# Designing a minibinder against RuvC

RuvC is a bacterial endodeoxyribonuclease that cuts Holliday junctions during DNA recombination. The site considered here is formed mostly by helices toward its C-terminal end, together with neighbouring loops.

Target sequence: MRVIGIDPGLSATGYGIVESTGINRYAPIAYGTIRTSSKKDIASRLFSIYENLQAVMGTYSPDAAGIESIFIGKDPKNHLRIGEARGAIFVALKEHDIDVYEFSPVQVKKAITGYGAAEKAQVCFMVSRLLDIRSAVNEHVADALAIALSVLNQYAIERYGQHDRVTSR

Starting binder, an 87-residue minibinder: ELELDLTDEEWEELFRDLEESMEEVEEKIEELEARLAELEPGSPEAIFVEGRLAQNRQYRGYNREFKRALRPAQRRDRRRRRHGRPR

The predicted pose of the binder on its target:
Amino acid sequence: MRVIGIDPGLSATGYGIVESTGINRYAPIAYGTIRTSSKKDIASRLFSIYENLQAVMGTYSPDAAGIESIFIGKDPKNHLRIGEARGAIFVALKEHDIDVYEFSPVQVKKAITGYGAAEKAQVCFMVSRLLDIRSAVNEHVADALAIALSVLNQYAIERYGQHDRVTSR
Amino acid sequence: ELELDLTDEEWEELFRDLEESMEEVEEKIEELEARLAELEPGSPEAIFVEGRLAQNRQYRGYNREFKRALRPAQRRDRRRRRHGRPR
Repeated sequence: MRVIGIDPGLSATGYGIVESTGINRYAPIAYGTIRTSSKKDIASRLFSIYENLQAVMGTYSPDAAGIESIFIGKDPKNHLRIGEARGAIFVALKEHDIDVYEFSPVQVKKAITGYGAAEKAQVCFMVSRLLDIRSAVNEHVADALAIALSVLNQYAIERYGQHDRVTSR
Repeated sequence: ELELDLTDEEWEELFRDLEESMEEVEEKIEELEARLAELEPGSPEAIFVEGRLAQNRQYRGYNREFKRALRPAQRRDRRRRRHGRPR
């Protein structure tokens, strides 16, 4: 099973494509960052994100997608920009008609480290070990790969969770 | 080589959170081991629990590796900060 994880951002959108190769075993297929210039208008930037994700998904054909839920912080304008980027991303995902999963930051951290309040450095380290990535990856790629791993973890739980729910009283 | 460029307070928070993470993973391992002992070997639930146990043992191993990497990185950061020079 192959999945794409997406870390949305107007200036930088991370993506990571991961394939399950066995129980708790994974291979990175592709990853990168889509960057847009603040010198361009918002519509051009959103279209660039859309186009680049369409190309990535057309090339690698993921079966499912994951995206991090919107997180409201101290900067309302930045959250608006993330929301706009998410809109373009959802349109691209819909054109490929694949299942889309949303995860909170706590859910992603727990899926990667076993601990929902893990620090970013711990998450990044764990992603590199779980995927056997030896080169440095930027924060956006690491987050996107973590989201991809979260999708695969959720799929595994749902399959055996269905068996467990059927047998549980 | 880890390079985190953290303050002393941020380093202490990182170590504290890592210790909590490791404790939580250890508790989960113990829970899964106890559950597995109750299950018939080879049953669907036993196979699932074995997979979750293996996953949490991976977390434990990598957390230990991460912890071992942090002390040298902390000492390099403190050395830079003590001399008051960006390097």

All structures and binding outcomes here are computational predictions, and none comes from an assay. Each mutant is built on the best design so far, called the incumbent, and compared with it. The starting binder is the first incumbent.

## F48W+F66L

Is complex formation predicted to be favoured or disfavoured by F48W+F66L? Strongly disfavoured.

Both phenylalanines belong to the binder's second helix. Phe48 rests on target Ile157 and Tyr160, and Phe66 on target Ala121, Gln122 and Phe125. The mutant cannot be placed reliably on RuvC. Tryptophan may crowd the first patch, or leucine may underfill the second.

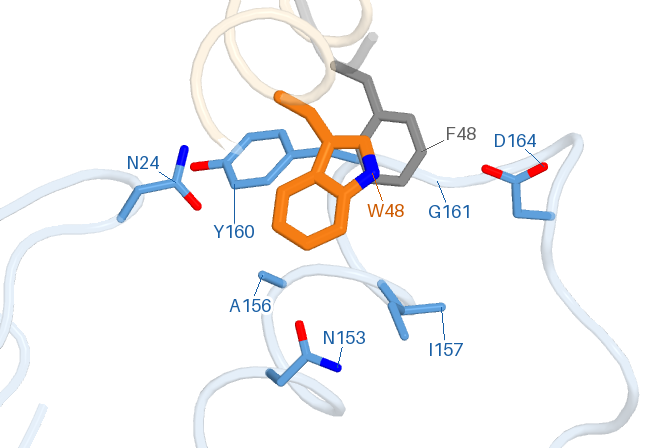
F48W (old side chain gray, new orange) near target Asn153, Ile157 and Tyr160 (blue). The close-ups each come from a single predicted structure, whose polar contacts are dashed; the text counts only contacts that most of the models share.

## R52I+A54I+Q58G

Is R52I+A54I+Q58G a predicted upgrade? No, a large downgrade.

In the incumbent's second helix, Arg52 hydrogen-bonds to target Asn153, Ala54 grazes target Asn24, and Gln58 leans on target Leu130. No dependable binding pose emerges for the mutant. Isoleucine cannot supply arginine's hydrogen bond, and glycine both removes a side chain and tends to loosen helices, so several causes are plausible.

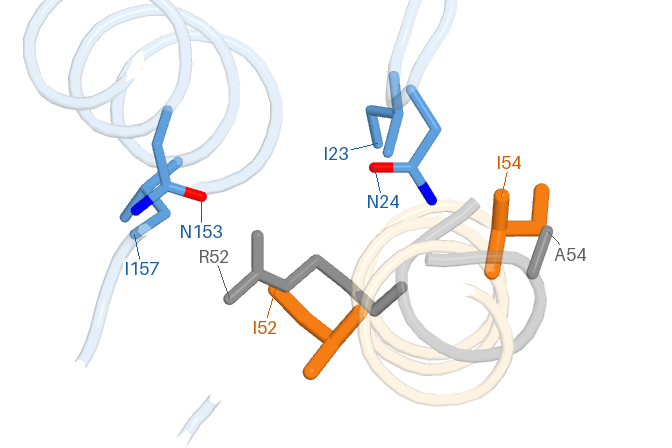
A54I and R52I near target Ile23, Asn24, Asn153 and Ile157.

## P44Q+F48Y

True or false: P44Q+F48Y would outperform the incumbent in predicted binding. False, the two would roughly tie.

Binder Pro44 only brushes target Tyr160, and Gln44 finds no lasting partner. Binder Tyr48 keeps the contact with Tyr160 but gives up target Ile157. A similar aromatic ring seems acceptable here, but the starting design stays.

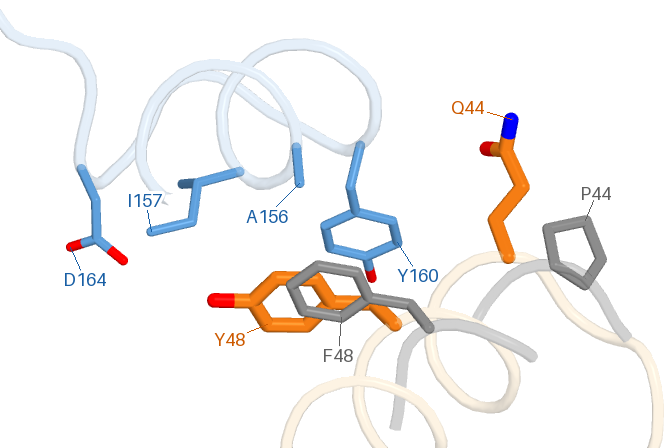
F48Y and P44Q near target Ile157, Tyr160 and Asp164.

## S21M+E24V+N63Q

What does S21M+E24V+N63Q do to modelled binding? It weakens it greatly.

Ser21 and Glu24, in the binder's first helix, lie against target Tyr115. Ser21 and the second helix's Asn63 both hydrogen-bond to target Gln122. The mutant's placement is too uncertain to read contacts from. Changing both partners of Gln122 may be costly, but no single mutation can be blamed.

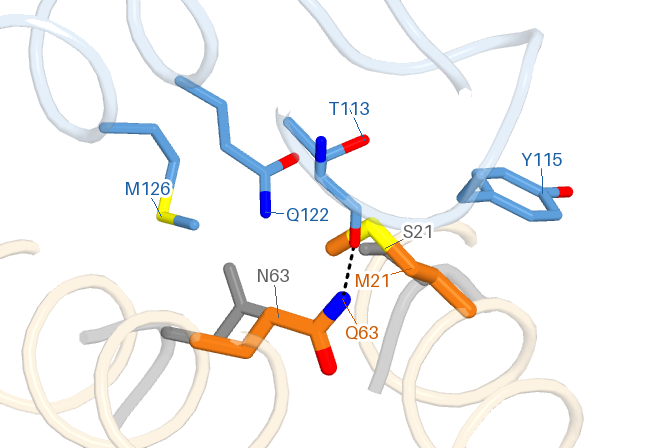
S21M and N63Q near target Thr113, Tyr115, Gln122 and Met126.

## S21L+F48M+Y62V

Does predicted binding survive S21L+F48M+Y62V intact? No, it weakens sharply.

The binder loses Ser21's hydrogen-bonding hydroxyl, the Phe48 ring, and Tyr62, which covers target Met126, Arg129 and Leu130 from the second helix. No trustworthy complex results. Valine is short and a poor helix former, so it may suit that broad patch badly, though the other mutations could matter as much.

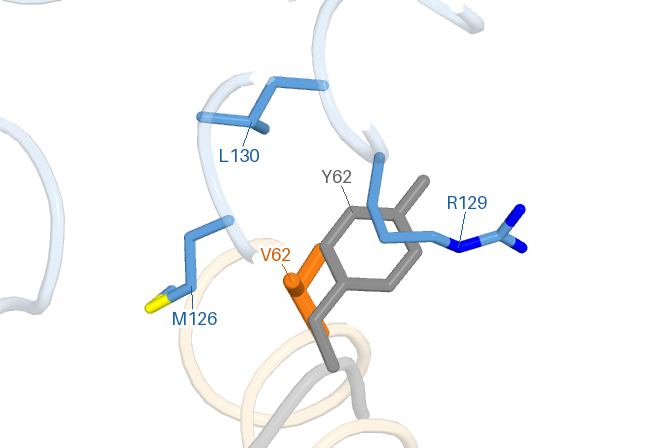
Y62V near target Met126, Arg129 and Leu130.

## L18T+E20F+S21F

Is L18T+E20F+S21F expected to increase affinity for the target? No, a clear decrease is expected.

In the first helix, Thr18 loses leucine's faint touch on target Gln122, and Phe20 loses glutamate's hydrogen bond and packing with target Tyr115. Phe21 reaches target Thr113, Gly114 and Tyr115 but cannot hydrogen-bond to Gln122. Binder Asp17, Glu24 and Val25 also lose contacts, suggesting that the added bulk pushes this helix away.

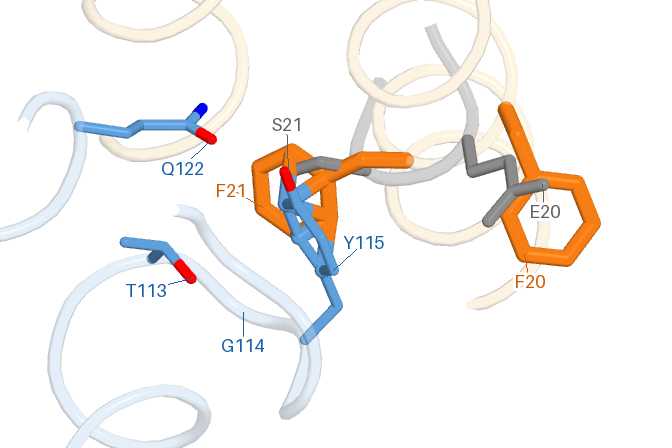
S21F and E20F near target Thr113, Gly114, Tyr115 and Gln122.

## L14P+E24Q+F66M

Does the model favour or disfavour complex formation after L14P+E24Q+F66M? It heavily disfavours it.

The incumbent sets Leu14 against target Glu119, Glu24 against target Tyr115, and Phe66 against the patch around target Phe125. The mutant has no credible pose. Proline probably disrupts the first helix, and flexible methionine may be a poor substitute for a flat ring.

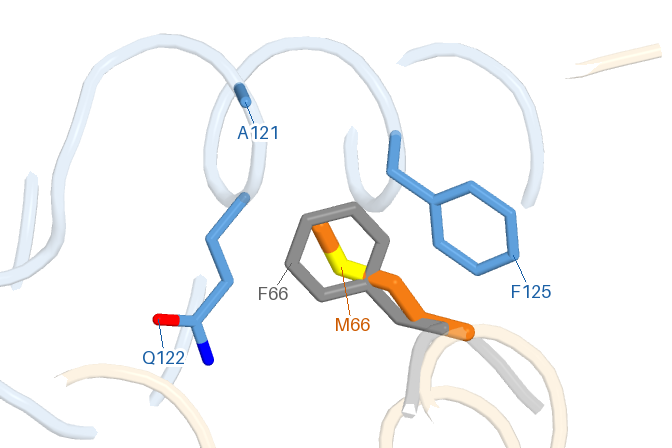
F66M near target Ala121, Gln122 and Phe125.

## E13R+E20A

Is E13R+E20A an upgrade in predicted binding? Yes, a clear upgrade.

Glu13, in the first helix, has no stable target partner, whereas Arg13 lies against target Glu119 and forms a salt bridge with it. Binder Ala20 still touches target Tyr115, without glutamate's hydrogen bond. Binder Leu18 settles onto target Gln122, while binder Val25 leaves target Gly114.

The new charge pairing is a plausible cause, although the two mutations are not tested apart. Both are carried into the new incumbent.

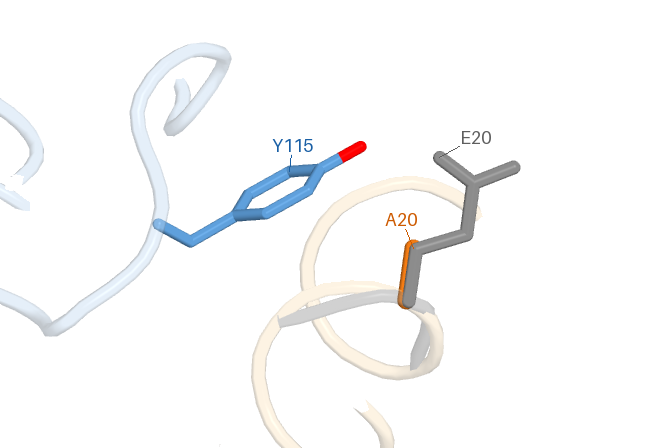
E20A beside target Tyr115.

## L18M+Y62W+F66R

True or false: L18M+Y62W+F66R is predicted to bind better than the incumbent. False, it would fall far short.

The binder adopts a different pose. Its Met18 loses target Gln122, and its Trp62 sits on target Gln122 and Phe125 instead of Met126, Arg129 and Leu130. Binder Arg66 abandons phenylalanine's patch for a salt bridge with target Glu119. That bridge apparently cannot repay the disrupted packing.

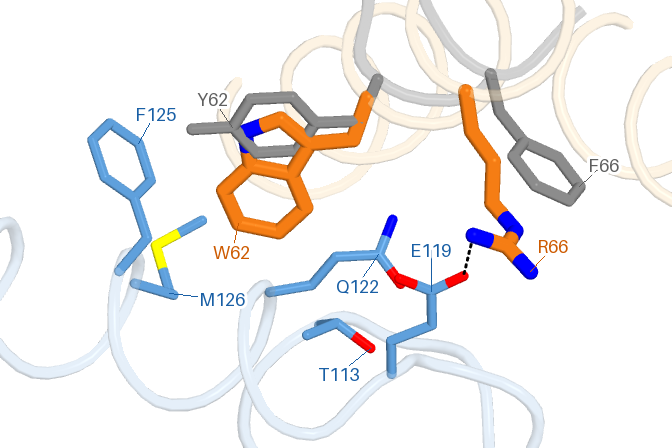
Y62W and F66R near target Glu119, Gln122, Phe125 and Met126, with the old binder laid onto the new pose.

## R13Q+Q58R+Y62T

What is the predicted effect of R13Q+Q58R+Y62T on binding? It becomes much weaker.

Binder Gln13 cannot keep the salt bridge to target Glu119. Binder Arg58 retains target Leu130 and adds a hydrogen bond to the backbone of target Arg129, while binder Thr62 trades Leu130 for target Phe125. Binder Leu4, Asp17 and Leu18 lose contacts too, so a loosened N-terminal region may outweigh the new bond.

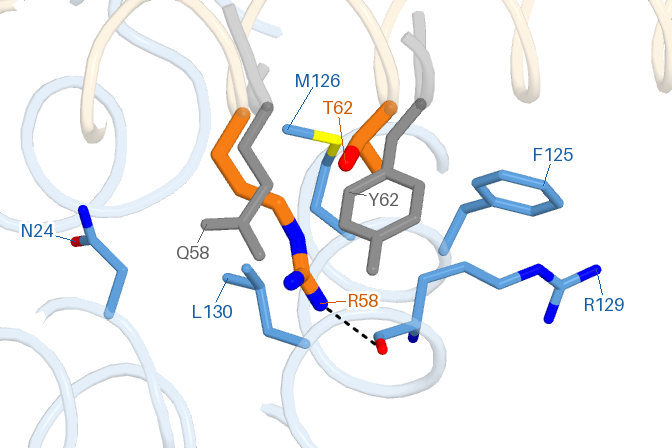
Y62T and Q58R near target Phe125, Met126, Arg129 and Leu130.

## S21I+F48Y+G51N

Does modelled binding come through S21I+F48Y+G51N intact? No, it deteriorates badly.

Binder Ile21 touches target Tyr115 and Ala118 but lacks serine's bond to Gln122. Binder Tyr48 again drops target Ile157. Binder Asn51 keeps the backbone hydrogen bond to target Asn24 and adds contact with Ile23. Binder Asn63 gains a bond to the backbone of target Thr113, but binder Leu4, Arg13 and Asp17 lose packing. Since F48Y was tolerated earlier, suspicion falls on the other two mutations.

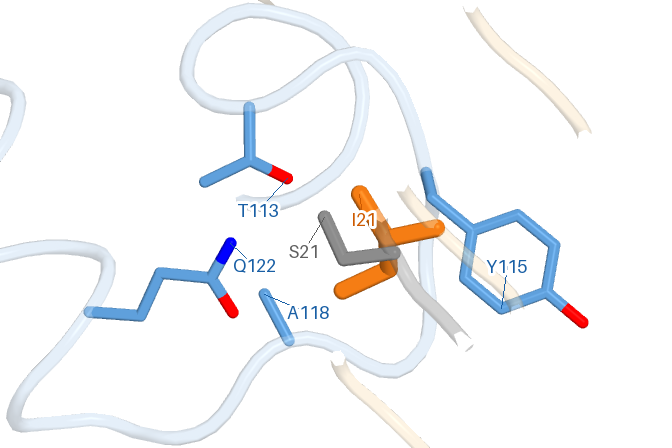
S21I near target Thr113, Tyr115, Ala118 and Gln122.

## L4E+R13F+F66Q

Should L4E+R13F+F66Q raise the computed affinity? No, a large drop is expected.

Leu4, in the binder's N-terminal loop, shares target Ala121 with binder Phe66, and both become polar. Binder Phe13 cannot form a salt bridge with target Glu119. The mutant cannot be positioned with confidence, plausibly because it removes hydrophobic cover and a charge pair together.

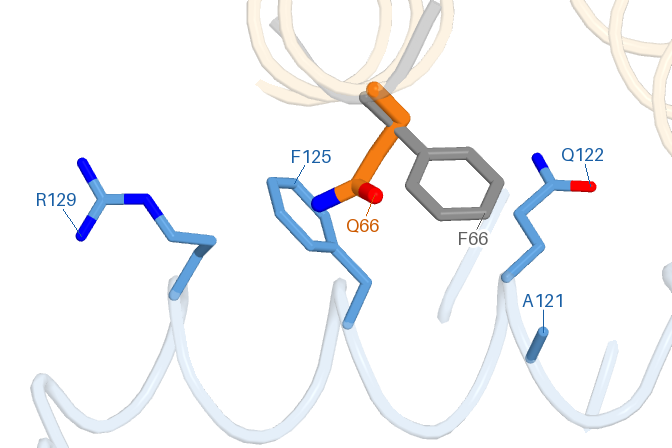
F66Q near target Ala121, Gln122, Phe125 and Arg129, with the mutant laid onto the earlier design's pose.

## S21M

Is complex formation predicted to be favoured or disfavoured by S21M alone? Disfavoured, by a wide margin.

Binder Met21 keeps target Tyr115 but loses the hydrogen bond to Gln122. Binder Asn63 gains a bond to the backbone of target Thr113, yet binder Leu4 leaves target Ala121 and the salt bridge from binder Arg13 breaks. The pattern resembles the Ile21 mutant, suggesting that, with these neighbours, a larger side chain displaces the first helix.

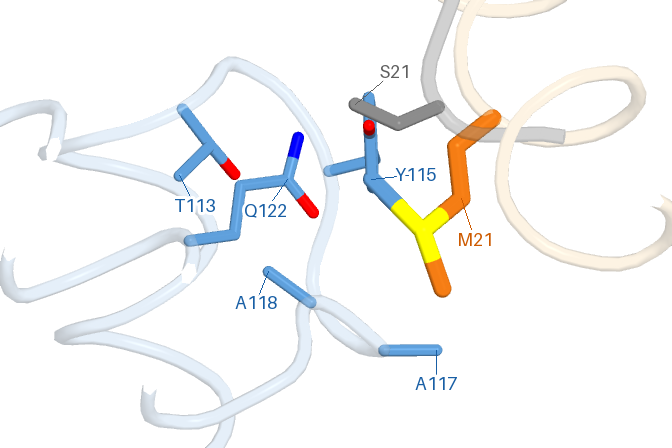
S21M near target Thr113, Tyr115, Ala118 and Gln122.

## Y59F

Does Y59F count as a predicted upgrade? Yes, a clear one.

Tyr59, in the second helix, nestles against target Ile112, Thr113, Gly114 and Met126, and hydrogen-bonds to the backbone of target Ala111. Phe59 keeps all that packing and loses only the bond. Burying a hydroxyl means stripping away its water, and perhaps this bond does not repay the cost. Y59F joins the incumbent.

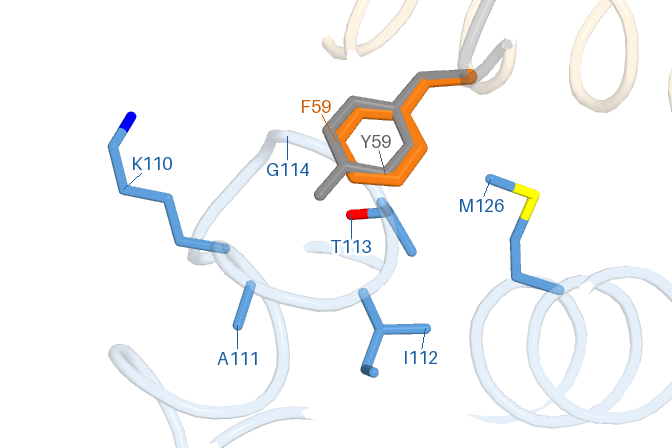
Y59F near target Ala111, Ile112, Thr113, Gly114 and Met126.

## D17S+L18N+S21M

True or false: D17S+L18N+S21M would beat the incumbent in modelled binding. True, it would clearly outperform it.

Binder Asp17 sits close to the like-charged target Glu119. Ser17 removes that repulsion and hydrogen-bonds to target Gln122, which binder Asn18 only skims, unlike leucine. Binder Met21 now lies against target Thr113, Tyr115 and Gln122. Binder Leu14 gains contact with Gln122, while binder Asn63 loses its bond to it.

S21M alone was predicted to do great harm, so context matters. Ser17 may take over the hydrogen-bonding role of Ser21 while the changed neighbours accommodate methionine, though Phe59 is also present now. All three mutations are carried forward.

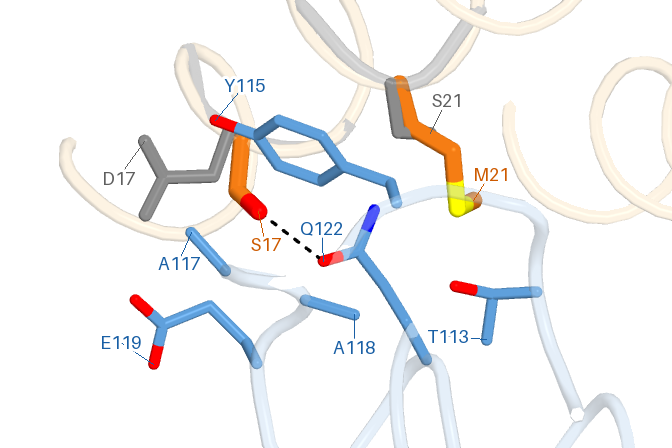
D17S and S21M near target Thr113, Tyr115, Glu119 and Gln122.

## P44R+G51D

What does P44R+G51D do to predicted binding? Nothing notable, as it holds about steady.

Binder Arg44 reaches target His163 instead of brushing Tyr160. Binder Asp51 exchanges the backbone bond to target Asn24 for contact with Tyr160, a ring that binder Ile47 now touches and binder Glu45 leaves. These trades seem to cancel, and the incumbent stands.

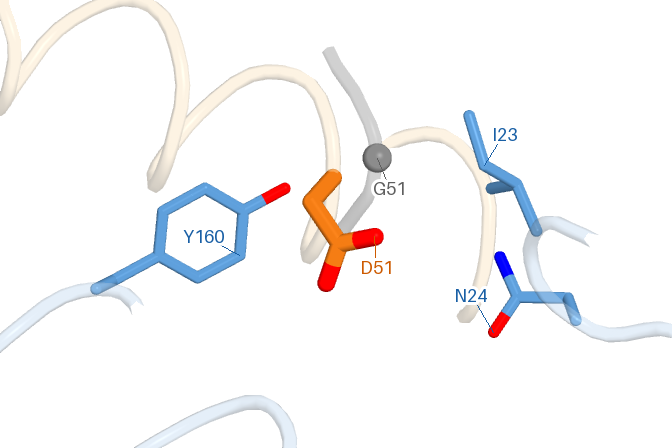
G51D near target Ile23, Asn24 and Tyr160.

## Y62L

Does predicted binding survive Y62L intact? Yes, essentially unchanged.

Binder Leu62 covers the same target residues as tyrosine: Met126, Arg129 and Leu130. This suggests that the patch needs a well-fitting hydrophobic side chain, which need not be aromatic. With no gain, the incumbent keeps Tyr62.

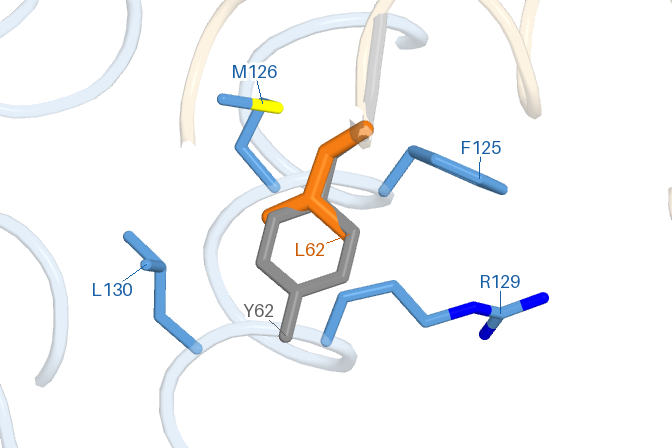
Y62L near target Phe125, Met126, Arg129 and Leu130.

## P44R+G51D+Y62L

Is P44R+G51D+Y62L expected to increase affinity? No, little or no change is expected.

Binder Leu62 again preserves tyrosine's contacts. Binder Arg44 now meets target Asp164, binder Asp51 only grazes target Ile23 and Asn24, and binder Glu45 again leaves target Tyr160. The shifting partners of Arg44 and Asp51 suggest that neither finds a firm hold. The incumbent remains.

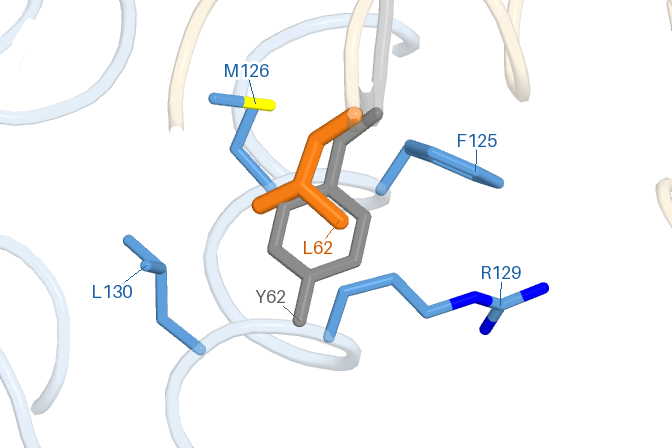
Y62L beside target Phe125, Met126, Arg129 and Leu130.

## The resulting design

The best design carries E13R+D17S+L18N+E20A+S21M+Y59F. It is predicted to bind far better than the starting binder, with a confidently modelled interface.

Final sequence: ELELDLTDEEWERLFRSNEAMMEEVEEKIEELEARLAELEPGSPEAIFVEGRLAQNRQFRGYNREFKRALRPAQRRDRRRRRHGRPR

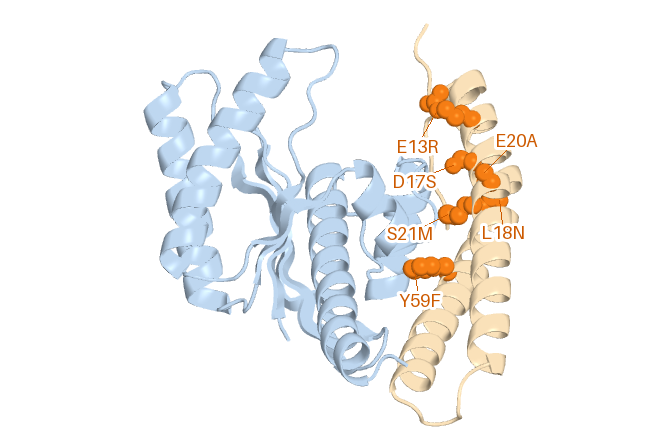
The final complex, with the target pale blue, the binder pale orange, and side chains that differ from the start as orange spheres.

## What RuvC wants from a binder

Along the binder's second helix, the predictions favour hydrophobic cover: phenylalanine or tyrosine at 48 against target Tyr160, phenylalanine at 59 against target Ile112, Thr113 and Gly114, and tyrosine or leucine at 62 over target Met126, Arg129 and Leu130. They also favour keeping Phe66 on target Ala121, Gln122 and Phe125. Every mutant that replaces it fares far worse, though each carries other mutations too. The best design retains polar links from Arg52 and Gln55 to target Asn153, and from Glu65 to target Arg129.

Along the first helix, they favour a positive residue at 13 facing target Glu119 and a small, neutral hydrogen-bonding residue at 17 for target Gln122. Ala20, Met21 and Glu24 line target Tyr115, with Glu24 also pairing with target Lys110. Methionine at 21 is favoured only in the company of Ser17, Asn18 and Phe59.

The predictions argue against enlarging position 21 in isolation, and more tentatively against proline within the first helix, acidic side chains beside target Glu119, and polar replacements for Leu4 and Phe66. The changes tried at 44 and 51 offer no predicted gain, and an extra hydrogen bond or salt bridge is no guarantee of one.